Nanobody swaps against a bacterial DUF2914 domain-containing protein

Target sequence: MRVEEIGEAVEVIALFHSGRLSPLKFRWRENVYRVMRIQGGWTTDEGLTRYHHFAVVAEGPDVYELSYNERGHDWRIEKVSLVG

Starting nanobody, numbered sequentially along the chain: EVQLVESGGGVVQPGGSLRLSCVASRITISKSRMAWYRQTPGNQRDWLATITKEDEAYYADSVKGRFTVSRDNAKNTVYLQMNSLRPEDTALYYCRDMREDYWGQGTLVTVSS

Modelled complex:
Amino acid sequence: MRVEEIGEAVEVIALFHSGRLSPLKFRWRENVYRVMRIQGGWTTDEGLTRYHHFAVVAEGPDVYELSYNERGHDWRIEKVSLVG
Amino acid sequence: EVQLVESGGGVVQPGGSLRLSCVASRITISKSRMAWYRQTPGNQRDWLATITKEDEAYYADSVKGRFTVSRDNAKNTVYLQMNSLRPEDTALYYCRDMREDYWGQGTLVTVSS
């Protein structure tokens, strides 16, 4: 397994339901990825800004780390874990 | 406007084979990641297979070893070869262009004796 650091802005459609945020699909480098499973979630803080992180599996074996900026309401793809 | 048209579905006995086709128009499939899904009534669409621009193929565990995705860029067509079919493979099968997130109308596969 190889991890690539990305750090790019992405467009995300997400669901806020019952106090939980869940990414449903994201557009990255000309492709729309549909989230098939969320493997994990965690938070980090930078100063007063909280980020919500999601490790997601889409259409394939790779795992994508998405982050949501709670202050700015924007999403990024931080890492891709390549299975191979 | 992009169109994806699936065909090749039908009724087959368990253990049988079918080859599905997805003919694309207004997109060039050689530049897209293409995927196959299936759906049963009352359920979400399940991802089955993806083929990349580089012809790398990925499969869901439920179909790995039985299904093969391929394409013919000259015919602008993606295929799904389905072998060793089981009754649980009965579903409506969809082709998807991941670049523009377009879907076909689906083709029905029924596996029953």

All structures and binding effects here are computed predictions, not measurements.

Trial 1. What happens with R96K/D101M in the binder's CDR3? Result: The pair is expected to hurt. In the starting design, our first reference, Arg96 forms a salt bridge with target Glu59 and hydrogen-bonds to the target's Val32 backbone, while Asp101 pairs with target Lys25 and Arg34. Methionine cannot make those charge pairs, and lysine offers fewer hydrogen bonds than arginine. Either could matter, as no reliable pose emerges.

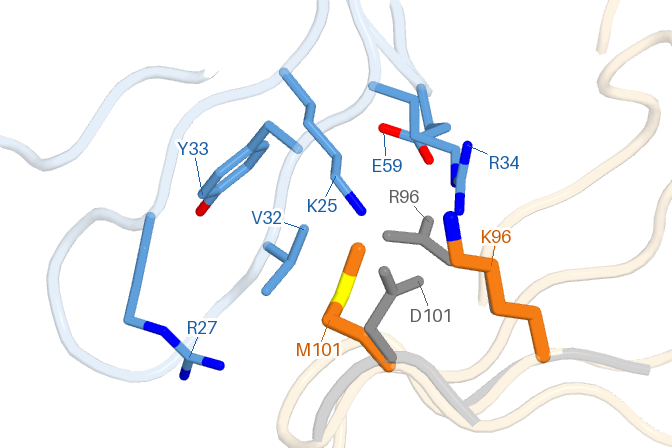
R96K/D101M on the reference pose near target Lys25, Val32, Arg34 and Glu59, with old side chains gray, new ones orange and target residues blue. Only one of the repeated predictions is pictured each time, with dashes for its possible hydrogen bonds; the text goes by what most predictions agree on, which may be fewer bonds.

Trial 2. How does R96W/R99K fare in the same loop? Result: It is expected to hurt, and the variant's placement is uncertain. Tryptophan puts a bulky, neutral ring where Arg96 meets target Glu59. Lysine keeps the charge that Arg99 uses to pair with target Glu30, so position 96 is the likelier cause.

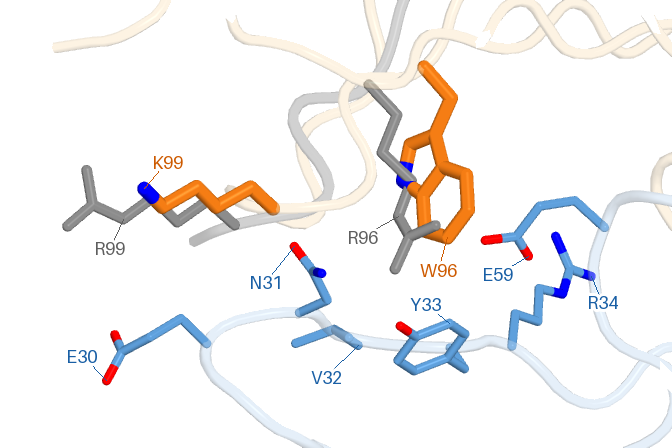
R96W/R99K near target Glu30, Val32, Arg34 and Glu59.

Trial 3. What about T28D/D55G, in CDR1 and CDR2? Result: Predicted binding is essentially unchanged. Neither position touches the target consistently before or after, which may be why adding one negative charge and removing another matters so little. The reference stays.

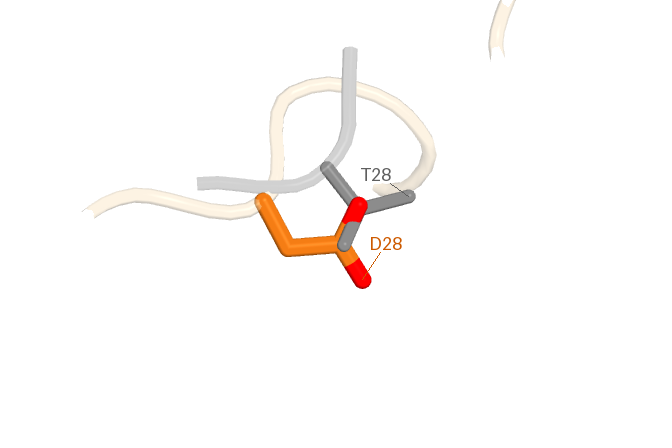
T28D, with no target residue close enough to show.

Trial 4. What does R99Y do alone in CDR3? Result: This swap is expected to hurt. Binder Arg99 has a salt bridge to target Glu30 and a backbone hydrogen bond to target Arg27. Tyrosine removes the charge and adds a rigid ring that may fit poorly, though there is no dependable pose to check.

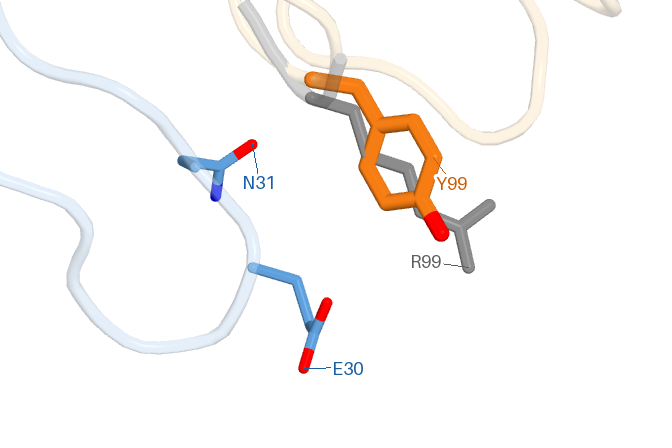
R99Y near target Glu30 and Asn31.

Trial 5. How does T50S/R96K, spanning CDR2 and CDR3, compare? Result: These swaps are expected to hurt, and the binding geometry is unresolved. Binder Thr50 only grazes target Glu59, whereas Arg96 holds both that residue and the target's Val32 backbone. This second setback with lysine suggests that arginine's branched tip matters as well as its charge, but neither trial isolates it.

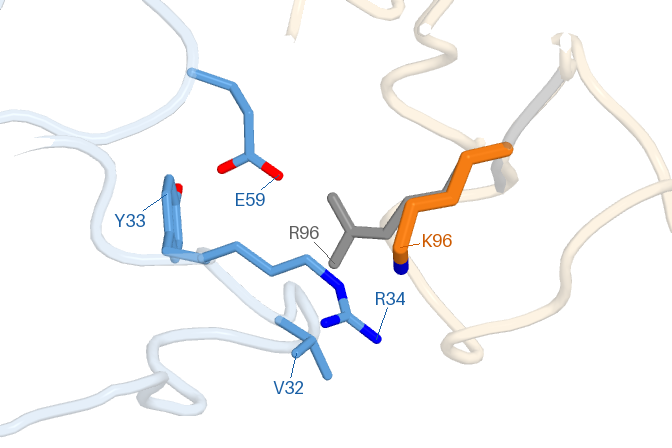
R96K on the reference pose near target Val32, Arg34 and Glu59.

Trial 6. What comes of E56I/M98S, in CDR2 and CDR3? Result: The combination is expected to help and becomes the reference. Binder Met98 rests against target Tyr33 and Glu59. The smaller, polar serine instead touches and hydrogen-bonds to target Asn31, keeping the backbone bond to target Val32. Binder Arg33 leaves Asn31 for the target's Tyr33 and Glu59 backbone, perhaps using the freed space. Position 56 makes no lasting contact either way, but its contribution cannot be excluded.

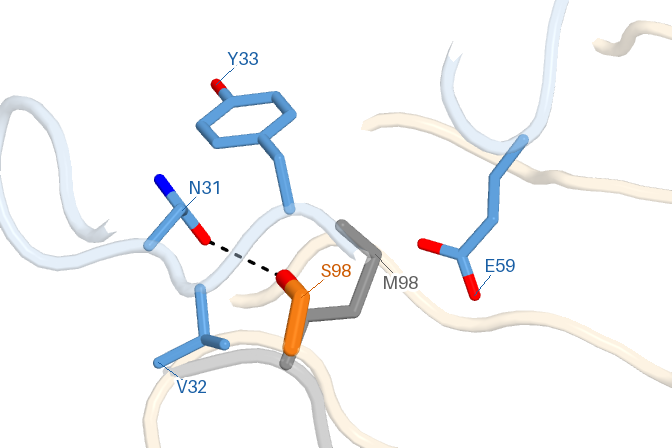
M98S near target Asn31, Val32, Tyr33 and Glu59.

Trial 7. What is the effect of Y58K/D101P, in CDR2 and CDR3? Result: It is expected to hurt badly. Binder Tyr58 lies against target Pro61, a nonpolar ring that probably suits charged lysine less well. Proline gives up Asp101's salt bridges to target Lys25 and Arg34 and constrains the backbone. With no trustworthy pose, both remain possible causes.

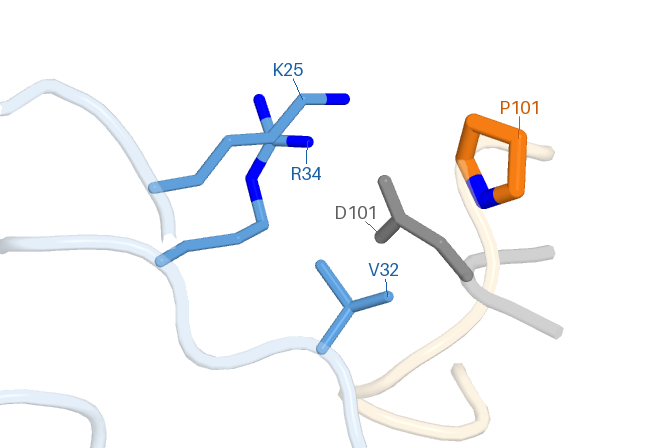
D101P on the reference pose near target Lys25, Val32 and Arg34.

Trial 8. How do the neighboring CDR3 swaps S98Y/R99W perform? Result: Together they are expected to hurt a great deal. Binder Ser98 and Arg99 make backbone hydrogen bonds to target Val32 and Arg27, respectively. Two large aromatic rings may crowd this close approach, although the variant cannot be placed with confidence.

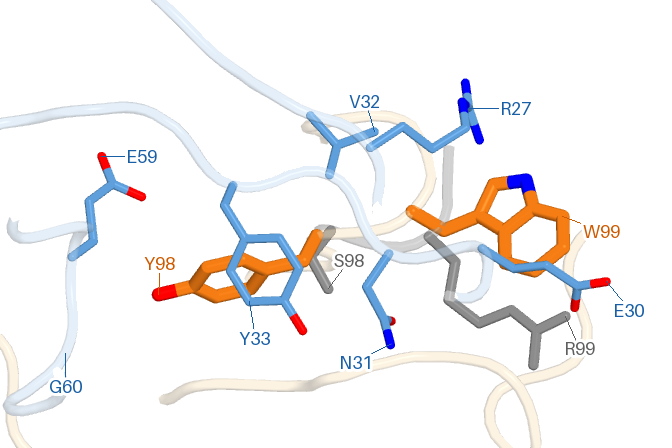
S98Y/R99W near target Arg27, Glu30, Asn31, Val32 and Glu59.

Trial 9. What does T50I do by itself in CDR2? Result: The swap is expected to hurt substantially, and no clear pose forms. In the current reference, binder Thr50 hydrogen-bonds to the backbone of target Glu59. Isoleucine is larger and lacks a hydroxyl, so lost bonding or a poor fit among its present neighbors could be responsible.

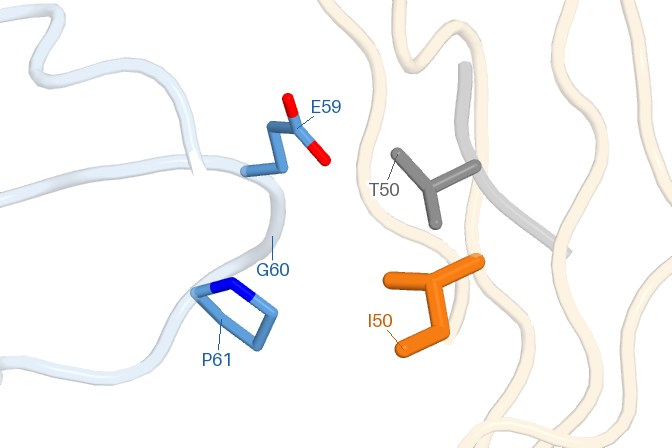
T50I near target Glu59, Gly60 and Pro61.

Trial 10. What follows from S98A/D101A in CDR3? Result: These two alanines are expected to hurt. They remove the hydroxyl of Ser98, which sits by target Asn31, and the carboxylate that pairs Asp101 with target Lys25 and Arg34. Since both swaps shrink the side chain, lost polar contacts are more plausible than crowding, but the pose is uncertain.

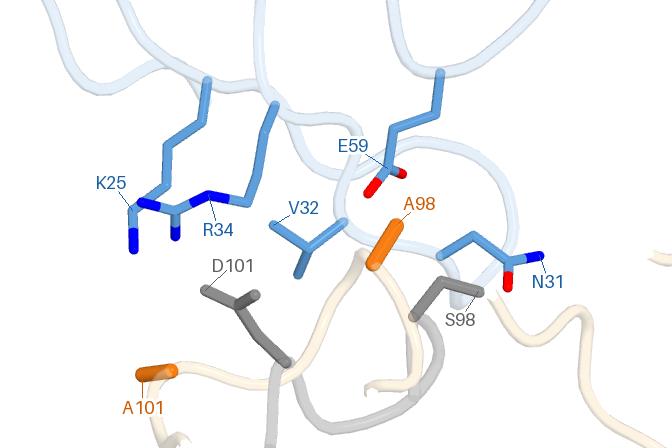
S98A/D101A on the reference pose near target Lys25, Asn31, Val32 and Arg34.

Trial 11. How does T50I/Y58I fare in CDR2? Result: This pair is expected to help greatly and is carried forward as the reference. Binder Ile50 trades threonine's hydrogen bond for packing against target Glu59, and Ile58 takes over tyrosine's contact with target Pro61. Binder Arg33 gains a salt bridge to Glu59 and shifts from target Tyr33 back to Asn31. Framework Trp47 gains target Pro61 and loses Met36, while binder Arg96 stops packing against target Arg34.

Given trial 9, Y58I reverses the effect of T50I, perhaps because removing the ring makes room. Y58I is not tested alone.

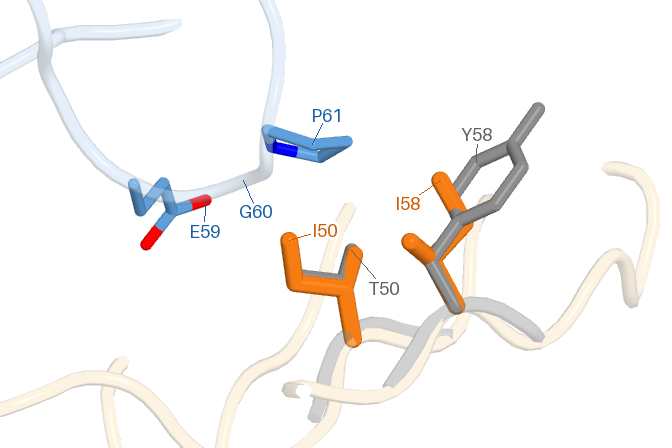
T50I/Y58I near target Glu59, Gly60 and Pro61, with the previous binder laid onto the new pose.

Trial 12. What about R96P/S98I in CDR3? Result: It is expected to hurt severely, leaving no credible pose. Binder Arg96 and Ser98 now both engage the target's Glu59 and Val32 backbone. Neither replacement has a polar side chain to offer Glu59, and proline may also distort the loop.

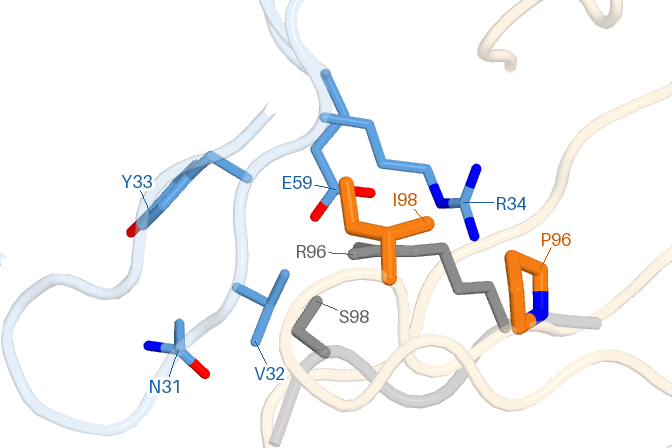
R96P/S98I on the reference pose near target Asn31, Val32, Arg34 and Glu59.

Trial 13. How does I50H/R96S, across CDR2 and CDR3, turn out? Result: The swaps are expected to hurt considerably. Histidine puts a polar ring where Ile50 leans on target Glu59, and short, neutral serine cannot reproduce Arg96's salt bridge to it. Disturbing two partners of one glutamate may explain the loss, though the pose is unresolved.

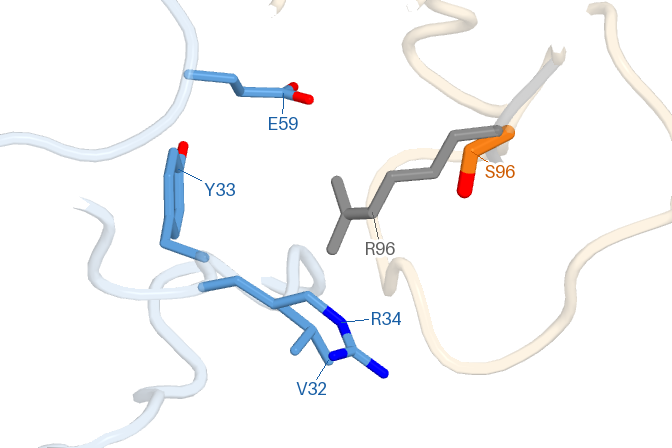
R96S on the reference pose near target Val32, Arg34 and Glu59.

Trial 14. What does S98G/R99E do in CDR3? Result: This variant is expected to hurt markedly. The binder shifts, and Gly98 only brushes the target, lacking serine's bonds to target Val32 and Glu59. Glu99 forms a salt bridge with target Arg27 and touches Val32, and binder Lys53 reaches target Glu30 and Asn31. However, Arg96 loses its bonds to both Val32 and Glu59. The new contacts apparently cannot replace these central ones.

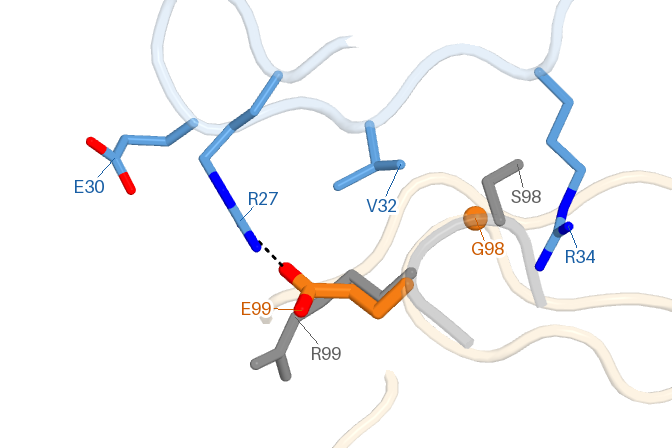
S98G/R99E near target Arg27, Glu30, Val32 and Arg34, with the previous binder laid onto the new pose.

Trial 15. What happens with I50K/R96L, in CDR2 and CDR3? Result: The exchange is expected to hurt heavily. Leucine cannot make Arg96's polar contacts with target Val32 and Glu59. Lysine replaces Ile50's packing surface with a charge that might in principle pair with Glu59, but no convincing pose appears. Simply moving the positive charge seems insufficient.

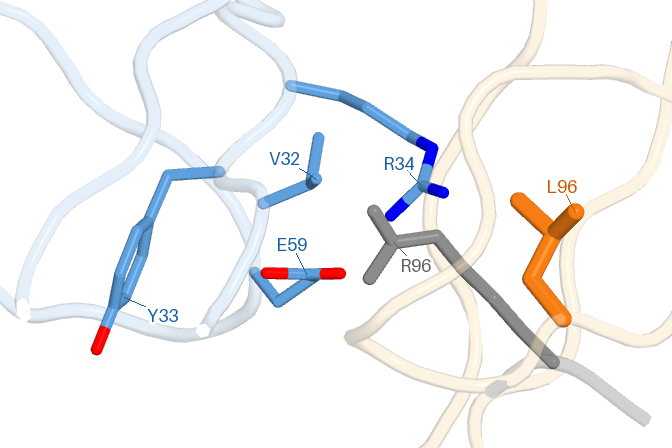
R96L near target Val32, Arg34 and Glu59.

Trial 16. How does S32N in CDR1 compare? Result: It is expected to help, giving a new reference. Neither serine nor asparagine at binder position 32 holds a steady contact, but framework Trp47 gains a hydrogen bond to the backbone of target Gly60. The effect may be indirect, through loop shape, and the contacts do not show how it arises.

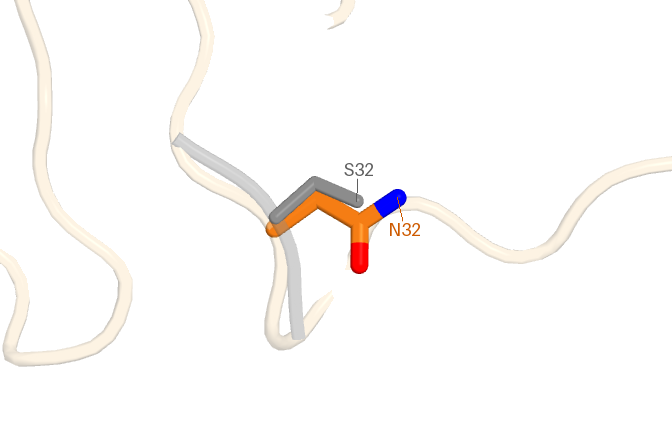
S32N, with no target residue close enough to show.

Trial 17. What does R99K do alone in CDR3? Result: It is expected to make little difference, so the reference keeps arginine. Lysine retains the backbone bond to target Arg27 and adds a salt bridge to target Glu30, while binder Asp101 stops packing against target Arg34. This tolerance also points to R96W as the problem in trial 2, although the surrounding design differs.

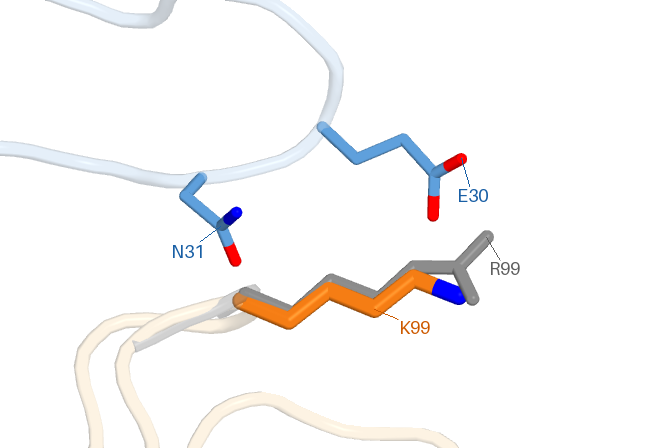
R99K near target Glu30 and Asn31.

The best design comes from trial 16 and carries S32N/T50I/E56I/Y58I/M98S. It is predicted to bind far better than the start, with a confidently modelled interface.

Final sequence: EVQLVESGGGVVQPGGSLRLSCVASRITISKNRMAWYRQTPGNQRDWLAIITKEDIAIYADSVKGRFTVSRDNAKNTVYLQMNSLRPEDTALYYCRDSREDYWGQGTLVTVSS

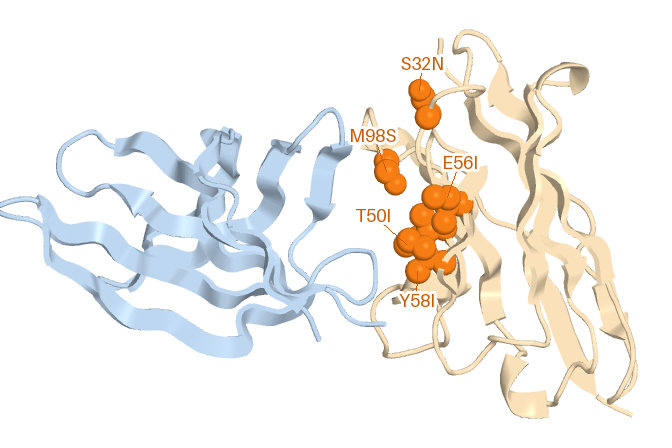
The final complex, with the target pale blue, the binder pale orange and side chains that differ from the start as orange spheres.

What does this target want from a binder? The predictions favor surrounding target Glu59 with positive charges and hydrogen-bond donors, here binder Arg33, Tyr37, Arg96 and Ser98. Arg96 also holds the target's Val32 backbone, and every variant replacing it is expected to hurt, though each carries a second swap. Along the target's Glu59–Pro61 loop, they favor nonpolar packing from binder Trp47 and the Ile50/Ile58 pair, with Asn32 helping away from the contact surface.

In CDR3, they favor a small polar residue at 98, arginine or lysine at 99, and an acidic residue at 101 facing target Lys25 and Arg34. The evidence at 98 and 101 comes only from paired swaps. The predictions argue against aromatic rings at 96, 98 or 99, Ile50 alongside Tyr58, and new peripheral salt bridges gained at the expense of the bonds to target Val32 and Glu59.